# Mutations in a minibinder directed at a peptidase M15A C-terminal domain-containing protein

Target sequence: MYKCKHFKIQELVTPQMHAAWGERCWSLFDDRLLRTLDALRERFGPCTINDWSWGGSFKYSGFRDENFYGSTQKYLDSRSQHKYGRAADCKFRNHTADQVRKYILENPEEFPYVKFIECSPLANGTSMSWVHIDVRNSEDVQCWSPKEGFIDADEVIRRKL

Starting binder sequence: MEEEDKKRLIKYLKELVKDENASDDIKKESRKLIKKLKSGEIKAFYDVLEELEKAPMHVRNKIMIWLSENFGVSPH

In silico complex, binder last:
Amino acid sequence: MYKCKHFKIQELVTPQMHAAWGERCWSLFDDRLLRTLDALRERFGPCTINDWSWGGSFKYSGFRDENFYGSTQKYLDSRSQHKYGRAADCKFRNHTADQVRKYILENPEEFPYVKFIECSPLANGTSMSWVHIDVRNSEDVQCWSPKEGFIDADEVIRRKL
Amino acid sequence: MEEEDKKRLIKYLKELVKDENASDDIKKESRKLIKKLKSGEIKAFYDVLEELEKAPMHVRNKIMIWLSENFGVSPH
């Protein structure tokens, strides 16, 4: 069981899961995601996933439990990788989201487990200000924008998406 | 959804309703969300996202961006 070097478990789970499971919450995650989060933190510096444990409002940027969905059936029906401990939404203090996405795509040996990246443009044509990555079961890295659907990684890099 | 989070969301939606630069669609959908939040019809962040999927795309994206920036929830 991997535990992050640069994140406390409260930064990755909901208040309810932390209250129920404490440090056992590390077992909710795919080790590949956790290793990726540490690599990102080492490369890019301060990174916010959840901030509820120090007074913020972010509770669902890592693991998503039934409280995110409001019902057991909606939770069971969801296919979000956040539900499986394989995704995180990250905000970096010192880098823009497009800078981080570009670097990940240019350096696959440093981030070998990233298989899905959401990218700009959003459906209204503007930039996506967070970094969504996940380690889902895919052979190749996929990049997807709300406006354009799937986009080749080379285009994401060239256009700074 | 915790009560403090609901209050913050409602405050934002009320600001959209009063924003002279907001489209009629943004104002209409914001008023609809406020009503559903106050009545308890919408209880969780996922309910908000489902409701936004029914809204015009420019409304959905504007409010979803704010949710991501203020609550750290993504549309997917």

The site on the target, a peptidase M15A C-terminal domain-containing protein, spanned loops, helices and strands. Helix 3 of the 76-residue binder lay against target Tyr60, Phe68, Tyr69 and Lys74, while helix 4 met the loop residues Leu122, Ala123, Asn124 and Trp130. Helix 1 reached target Ser57 and Lys59, and the binder's C-terminal tail extended to Asp89 and Trp144 in the target's strands. All structures and binding effects described here came from computation, not measurement.

## Glu50Asp and Val73Ala

In the starting binder, Glu50 of helix 3 formed a salt bridge with target Lys74, and Val73 in the tail rested against Tyr60 and Phe68. The double mutant was predicted to bind less avidly than the starting design. It could not be placed reliably on the target. Shortening either side chain may have weakened its contacts, but the two effects were not separated.

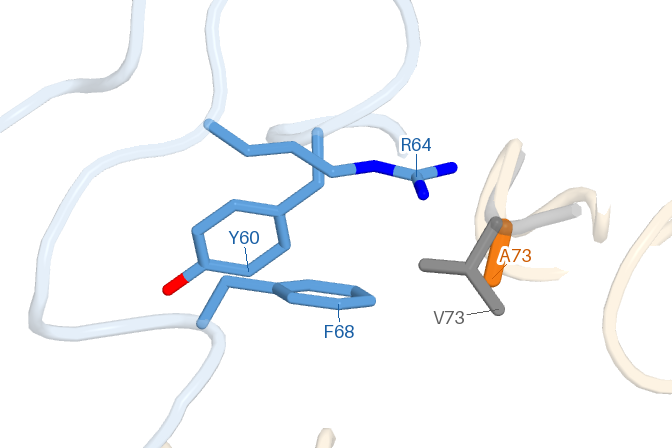
Val73Ala laid onto the earlier pose, with the old side chain gray, the new one orange, and target Tyr60, Arg64 and Phe68 blue. These views use one predicted model apiece and draw its polar contacts as dashes; some don't hold up in repeat predictions, and the text doesn't count them.

## Ala44Ile and Glu50Arg

Binder Ala44, in a loop, grazed target residues Asn67 to Gly70, while Glu50 paired with Lys74. With Ala44Ile and Glu50Arg, the binder was expected to bind less readily. No dependable pose emerged. Arginine would plausibly repel Lys74, although the bulkier isoleucine may also have contributed.

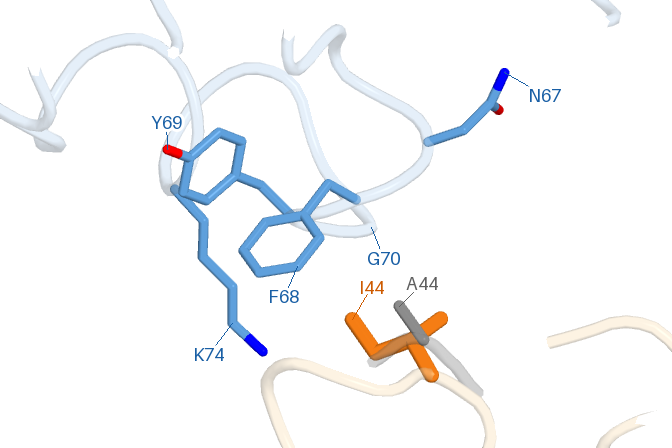
Ala44Ile beside target Asn67, Phe68, Tyr69, Gly70 and Lys74.

## Glu2Lys

Glu2, in the binder's N-terminal loop, made only glancing contact with target Gln16 and Lys59. Against the target, the Glu2Lys form was computed to perform worse than the starting design. Its placement was uncertain. Repulsion from Lys59 was a possible cause, though so faint a contact offered little evidence.

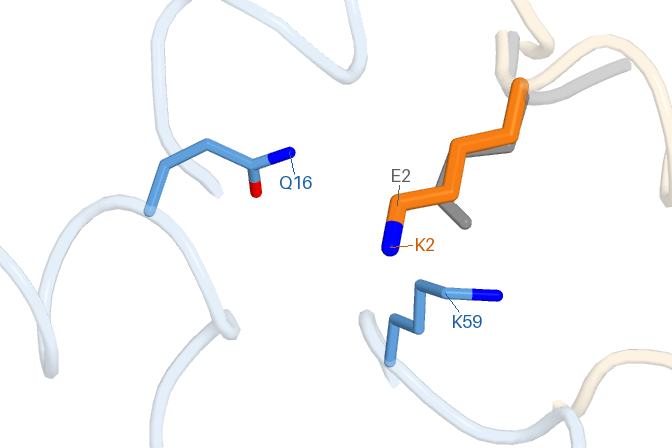
Glu2Lys near target Gln16 and Lys59.

## Ser74Leu

Ser74, in the binder's tail, hydrogen-bonded to target Asp89 and lay against Trp130. After Ser74Leu, the complex was predicted to form less readily. The variant had no well-defined binding mode. Leucine lacks a hydroxyl, and its larger, nonpolar side chain probably suited the neighborhood of a carboxylate poorly.

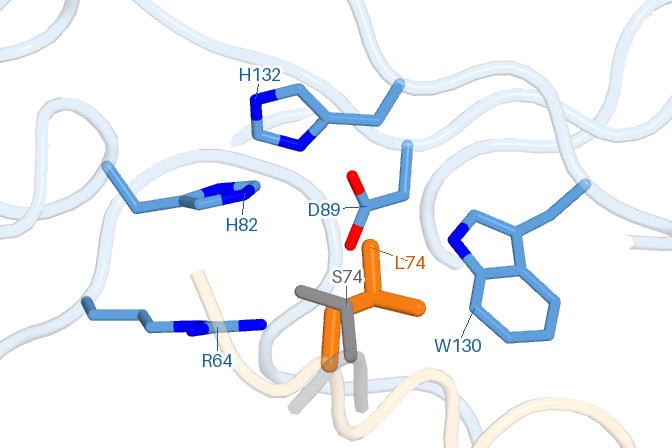
Ser74Leu laid onto the earlier pose, among target Arg64, His82, Asp89, Trp130 and His132.

## Ile65Asn

Binder Ile65, on helix 4, made a hydrophobic contact with target Leu122. The Ile65Asn variant brought neither gain nor loss in predicted binding, and isoleucine was retained. Asparagine only brushed Leu122, which suggested that close packing there contributed little.

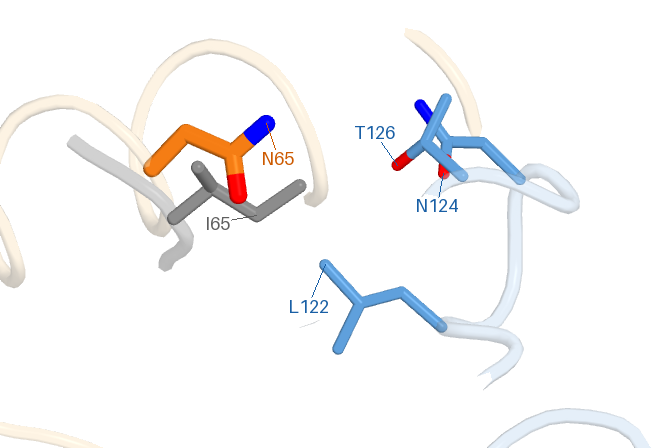
Ile65Asn with target Leu122, Asn124 and Thr126.

## His58Asp

His58, also on the binder's helix 4, had no persistent contact with the target. Modelled in the complex, the His58Asp variant appeared to be a much stronger binder and became the best design so far. Aspartate made no steady contact either, and binder Asn61 lost its packing against target Ala123, so the contacts did not explain the gain. A negative charge may have stabilized the beginning of the helix or improved longer-range electrostatics.

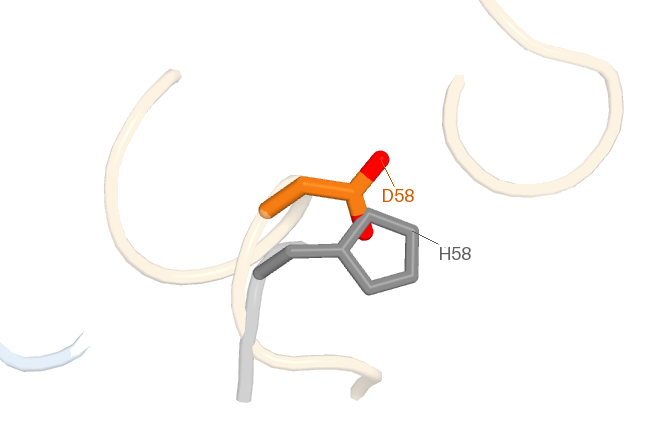
His58Asp, with no target residue close enough to be drawn.

## Asn61Ser

In the Asp58 background, binder Asn61 on helix 4 leaned against target Asn124. The Asn61Ser mutant was expected to bind more avidly than the best design so far and was carried forward. Serine kept that packing and added a hydrogen bond to the Asn124 backbone. Its shorter side chain probably fitted more comfortably against the target loop.

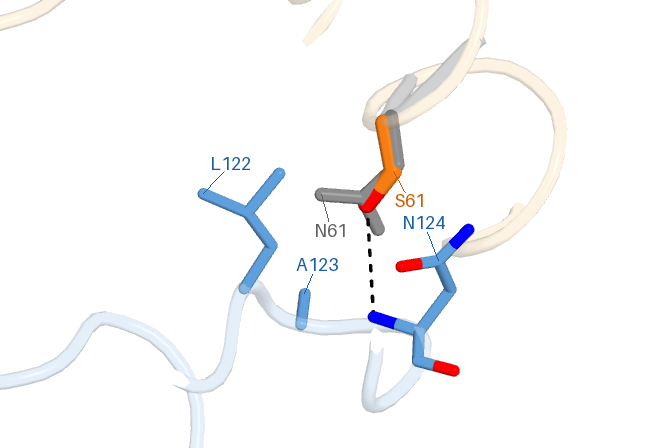
Asn61Ser beside target Leu122, Ala123 and Asn124.

## Asp58Glu

Binder Asp58 now lay in marginal contact with target Asn124. Carrying Asp58Glu, the binder was predicted to bind as before, so aspartate stayed. Glutamate found no lasting partner. The equivalence of the two acids was consistent with an effect of charge, or of removing histidine, more than with a specific contact.

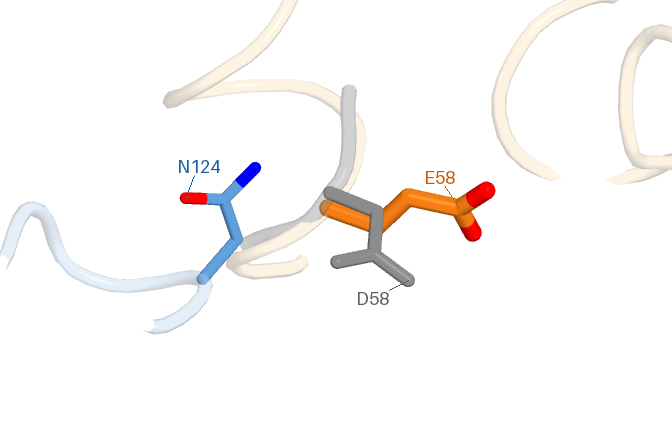
Asp58Glu near target Asn124.

## Glu2Leu and Phe71Leu

Binder Glu2 skimmed target Gln16 and Lys59, and Phe71, at the end of helix 4, sat against Ser57. In the predictions, the doubly substituted form performed far worse against the target than the best design so far. The binder shifted, with Leu2 meeting target Gln73 and the Leu71 backbone hydrogen-bonding to Lys74. Binder Arg8 lost its bond to Ser57, and Tyr46 lost both its backbone bond and its packing with Phe68. These losses probably outweighed the new contacts, but neither mutation could be blamed alone.

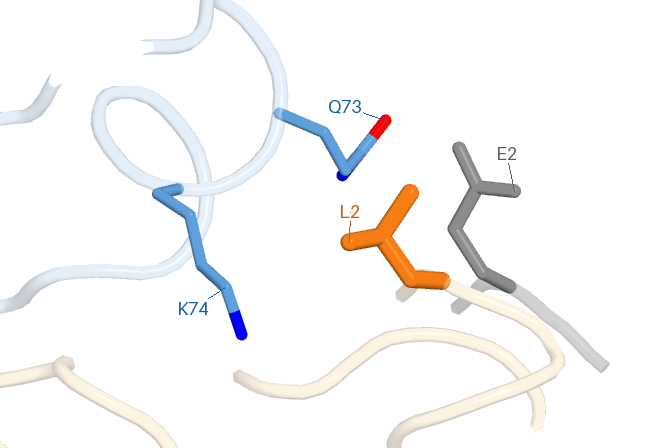
Glu2Leu near target Gln73 and Lys74, with the old binder laid onto the new pose.

## Ser61Thr and Ile65Gln

On helix 4, binder Ser61 bonded to the backbone of target Asn124, and Ile65 touched Leu122. With Ser61Thr and Ile65Gln, the complex was expected to form about as readily, and neither mutation was adopted. Thr61 contacted Leu122 and Asn124 without the hydrogen bond, while Gln65 stayed against Leu122 and bonded to the Ser127 backbone. One bond may have offset the other, or both changes may simply have been tolerated.

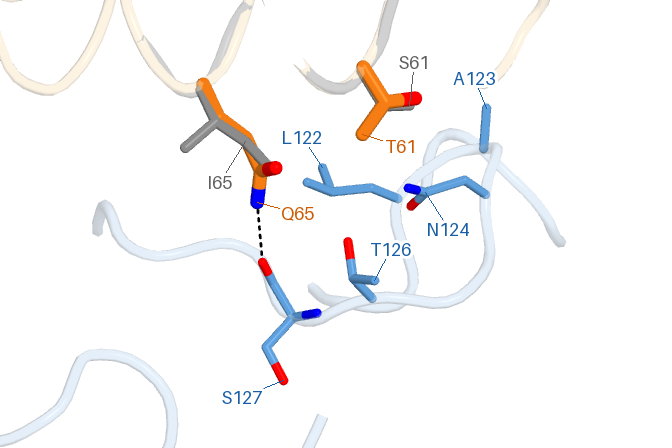
Ser61Thr and Ile65Gln with target Leu122, Ala123, Asn124, Thr126 and Ser127.

## His76Lys

The binder's terminal His76 lay against target Glu118 and Trp144, and its backbone hydrogen-bonded to Ser80. The His76Lys variant was dropped, its predicted binding being far weaker. No trustworthy pose was obtained. Although lysine might have paired with Glu118, a flexible chain was presumably a poor substitute for a flat ring against tryptophan.

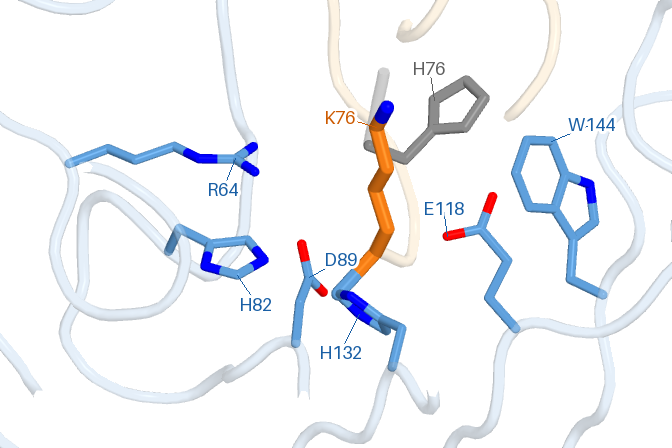
His76Lys among target Arg64, His82, Asp89, Glu118, His132 and Trp144.

## Arg8Trp

Arg8, on the binder's helix 1, formed a hydrogen bond with target Ser57. The modelled Arg8Trp variant seemed a much weaker binder than the best design so far. Tryptophan contacted Ser57 without bonding to it, and the backbone of binder Asn70 gained a bond to that residue. A bulky ring apparently suited this polar spot less well than a flexible hydrogen-bond donor.

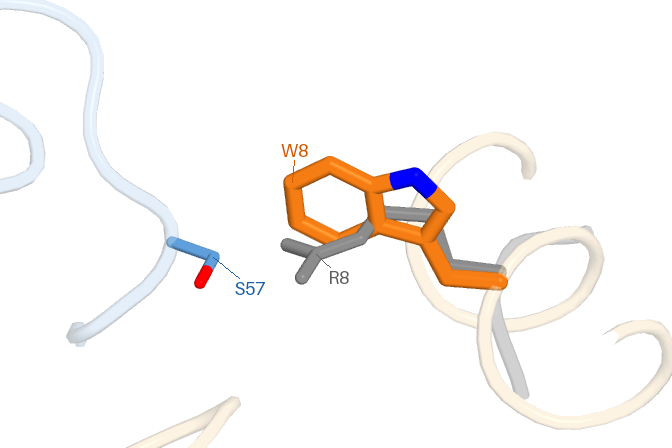
Arg8Trp beside target Ser57.

## Arg8Glu and His76Phe

This variant replaced both binder Arg8, the partner of target Ser57, and His76, which touched Ser80, Glu118 and Trp144. The mutant was computed to bind less avidly than the best design so far. Glu8 made no stable contact. Phe76 packed against Glu118, Trp144 and Pro146 but lacked the Ser80 bond, and binder Met57 lost contact with target Asn124. The missing hydrogen bonds may have accounted for the decline, though each mutation's share was unresolved.

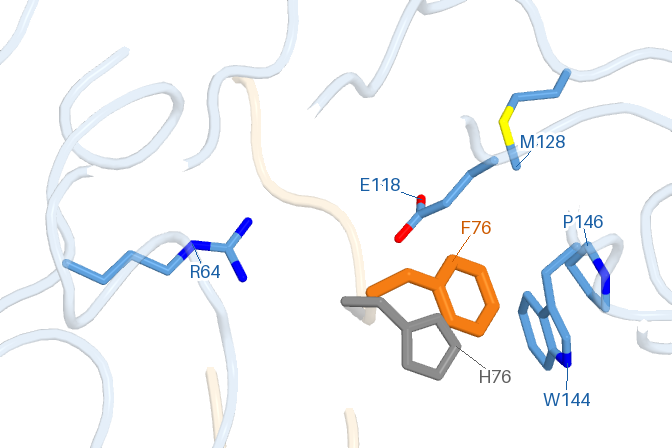
His76Phe with target Arg64, Glu118, Met128, Trp144 and Pro146.

## Ser61Arg

Binder Ser61 was tucked against target Asn124 and bonded to its backbone. With Ser61Arg, the binder was predicted to bind far less readily. Arginine met Thr126 instead, and losses spread across the interface: binder Leu49 left Phe68, Ile65 left Leu122, and Ser74 lost its backbone bond to Arg64. The long side chain probably wedged the two surfaces apart.

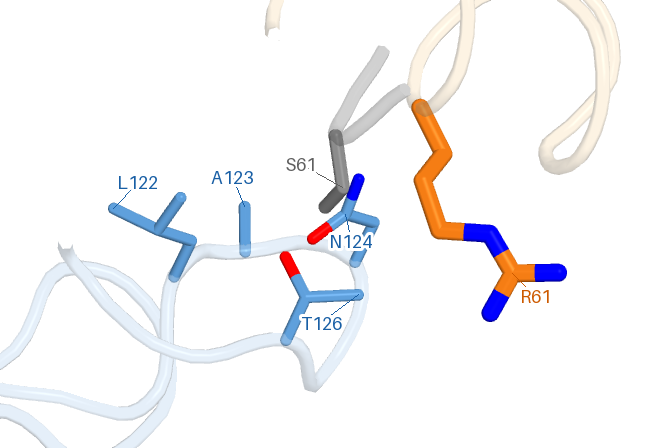
Ser61Arg beside target Leu122, Ala123, Asn124 and Thr126.

## Met57Pro and Ser68Asn

Early in helix 4, binder Met57 touched target Ala123 and Asn124. Further along, Ser68 lay against Trp130 and bonded to Lys91 through both backbone and side chain. Against the target, the Met57Pro and Ser68Asn form was predicted to perform better than the best design so far, and both mutations were kept.

Pro57 retained the Ala123 contact, and Asn68 retained the Trp130 packing and the side-chain bond to Lys91. Neither gained a partner, so the contacts left the improvement unexplained. Proline may have stiffened the start of the helix, or asparagine may have reached Lys91 with better geometry, but neither was tested alone.

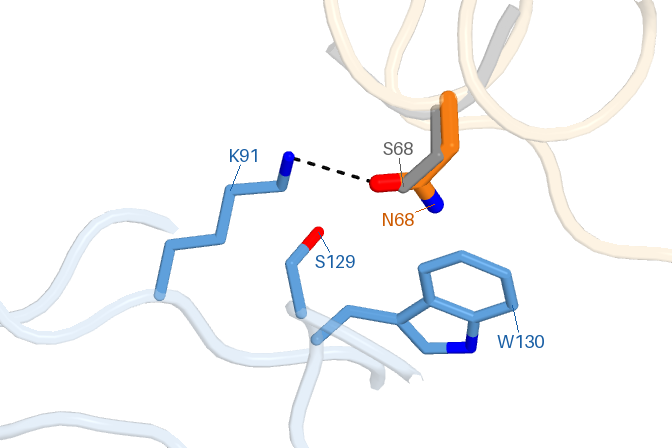
Ser68Asn with target Lys91, Ser129 and Trp130.

## Asp5Tyr and Ala44Met

Binder Asp5, on helix 1, formed a salt bridge with target Lys59, and the loop residue Ala44 now rested on Tyr69. After Asp5Tyr and Ala44Met, the complex was expected to form less readily. Tyr5 contacted Ser57 and Lys59 and bonded to the Ser57 backbone, while Met44 covered Tyr69 and Gly70. The added contacts may not have repaid the lost salt bridge, or bulk at position 44 may have been unfavorable.

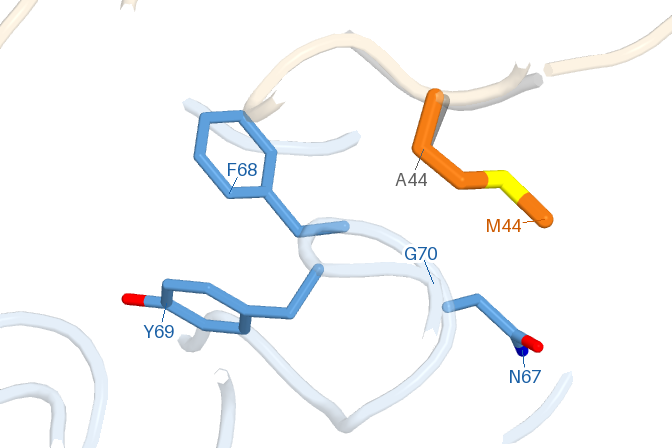
Ala44Met beside target Asn67, Phe68, Tyr69 and Gly70.

## Gly72Ile and Ser74Met

In the binder's tail, the Gly72 backbone hydrogen-bonded to target Ser61, while Ser74 bonded to Arg64 and Asp89 and touched Trp130. The Gly72Ile and Ser74Met variant was discarded, with far poorer computed binding. Its position on the target was unresolved. Isoleucine may have restricted a bend that glycine allowed, and methionine could not replace the serine hydroxyl, so either might have dislodged the tail.

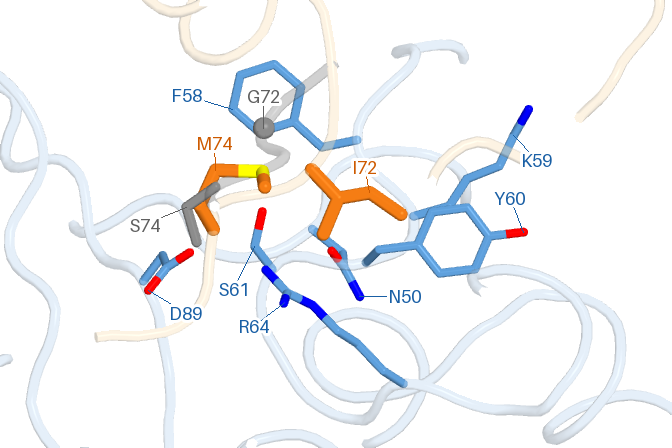
Gly72Ile and Ser74Met laid onto the earlier pose, near target residues including Tyr60, Ser61, Arg64 and Asp89.

## The resulting design and the target's preferences

The best design overall carried Met57Pro, His58Asp, Asn61Ser and Ser68Asn. It was predicted to bind far better than the starting design, and its interface was modelled with confidence.

Final binder sequence: MEEEDKKRLIKYLKELVKDENASDDIKKESRKLIKKLKSGEIKAFYDVLEELEKAPPDVRSKIMIWLNENFGVSPH

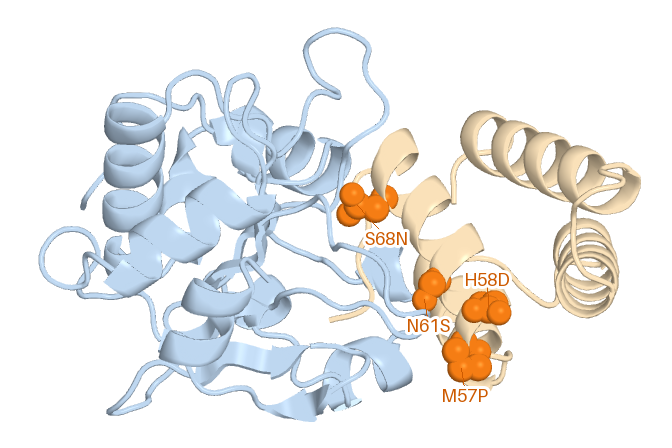
The whole final complex, with the target pale blue, the binder pale orange, and side chains that differ from the start as orange spheres.

The modelled interface combined a hydrophobic patch with polar anchors. Binder Phe45, Tyr46, Leu49 and Val73 gathered around target Phe68, acidic Asp47 and Glu50 paired with target Lys74, and Asp5 paired with Lys59. None of these binder positions was mutated alone, so their importance was inferred from the structures and from double mutants.

On binder helix 4, the predictions favored an acidic residue at 58, a small polar residue at 61, and Pro57 together with Asn68, whereas position 65 tolerated polar replacements. Elsewhere they favored keeping Glu2, a flexible hydrogen-bond donor at 8, a small hydroxyl-bearing residue at 74 facing target Arg64 and Asp89, and histidine at 76 against target Trp144.

The predictions argued against lysine at binder positions 2 and 76, tryptophan at 8, and large side chains at 61 and 74. Less certainly, because the mutations came in pairs, they also disfavored enlarging Ala44 or Gly72, replacing Phe71, and disturbing the salt bridges to the target's lysines.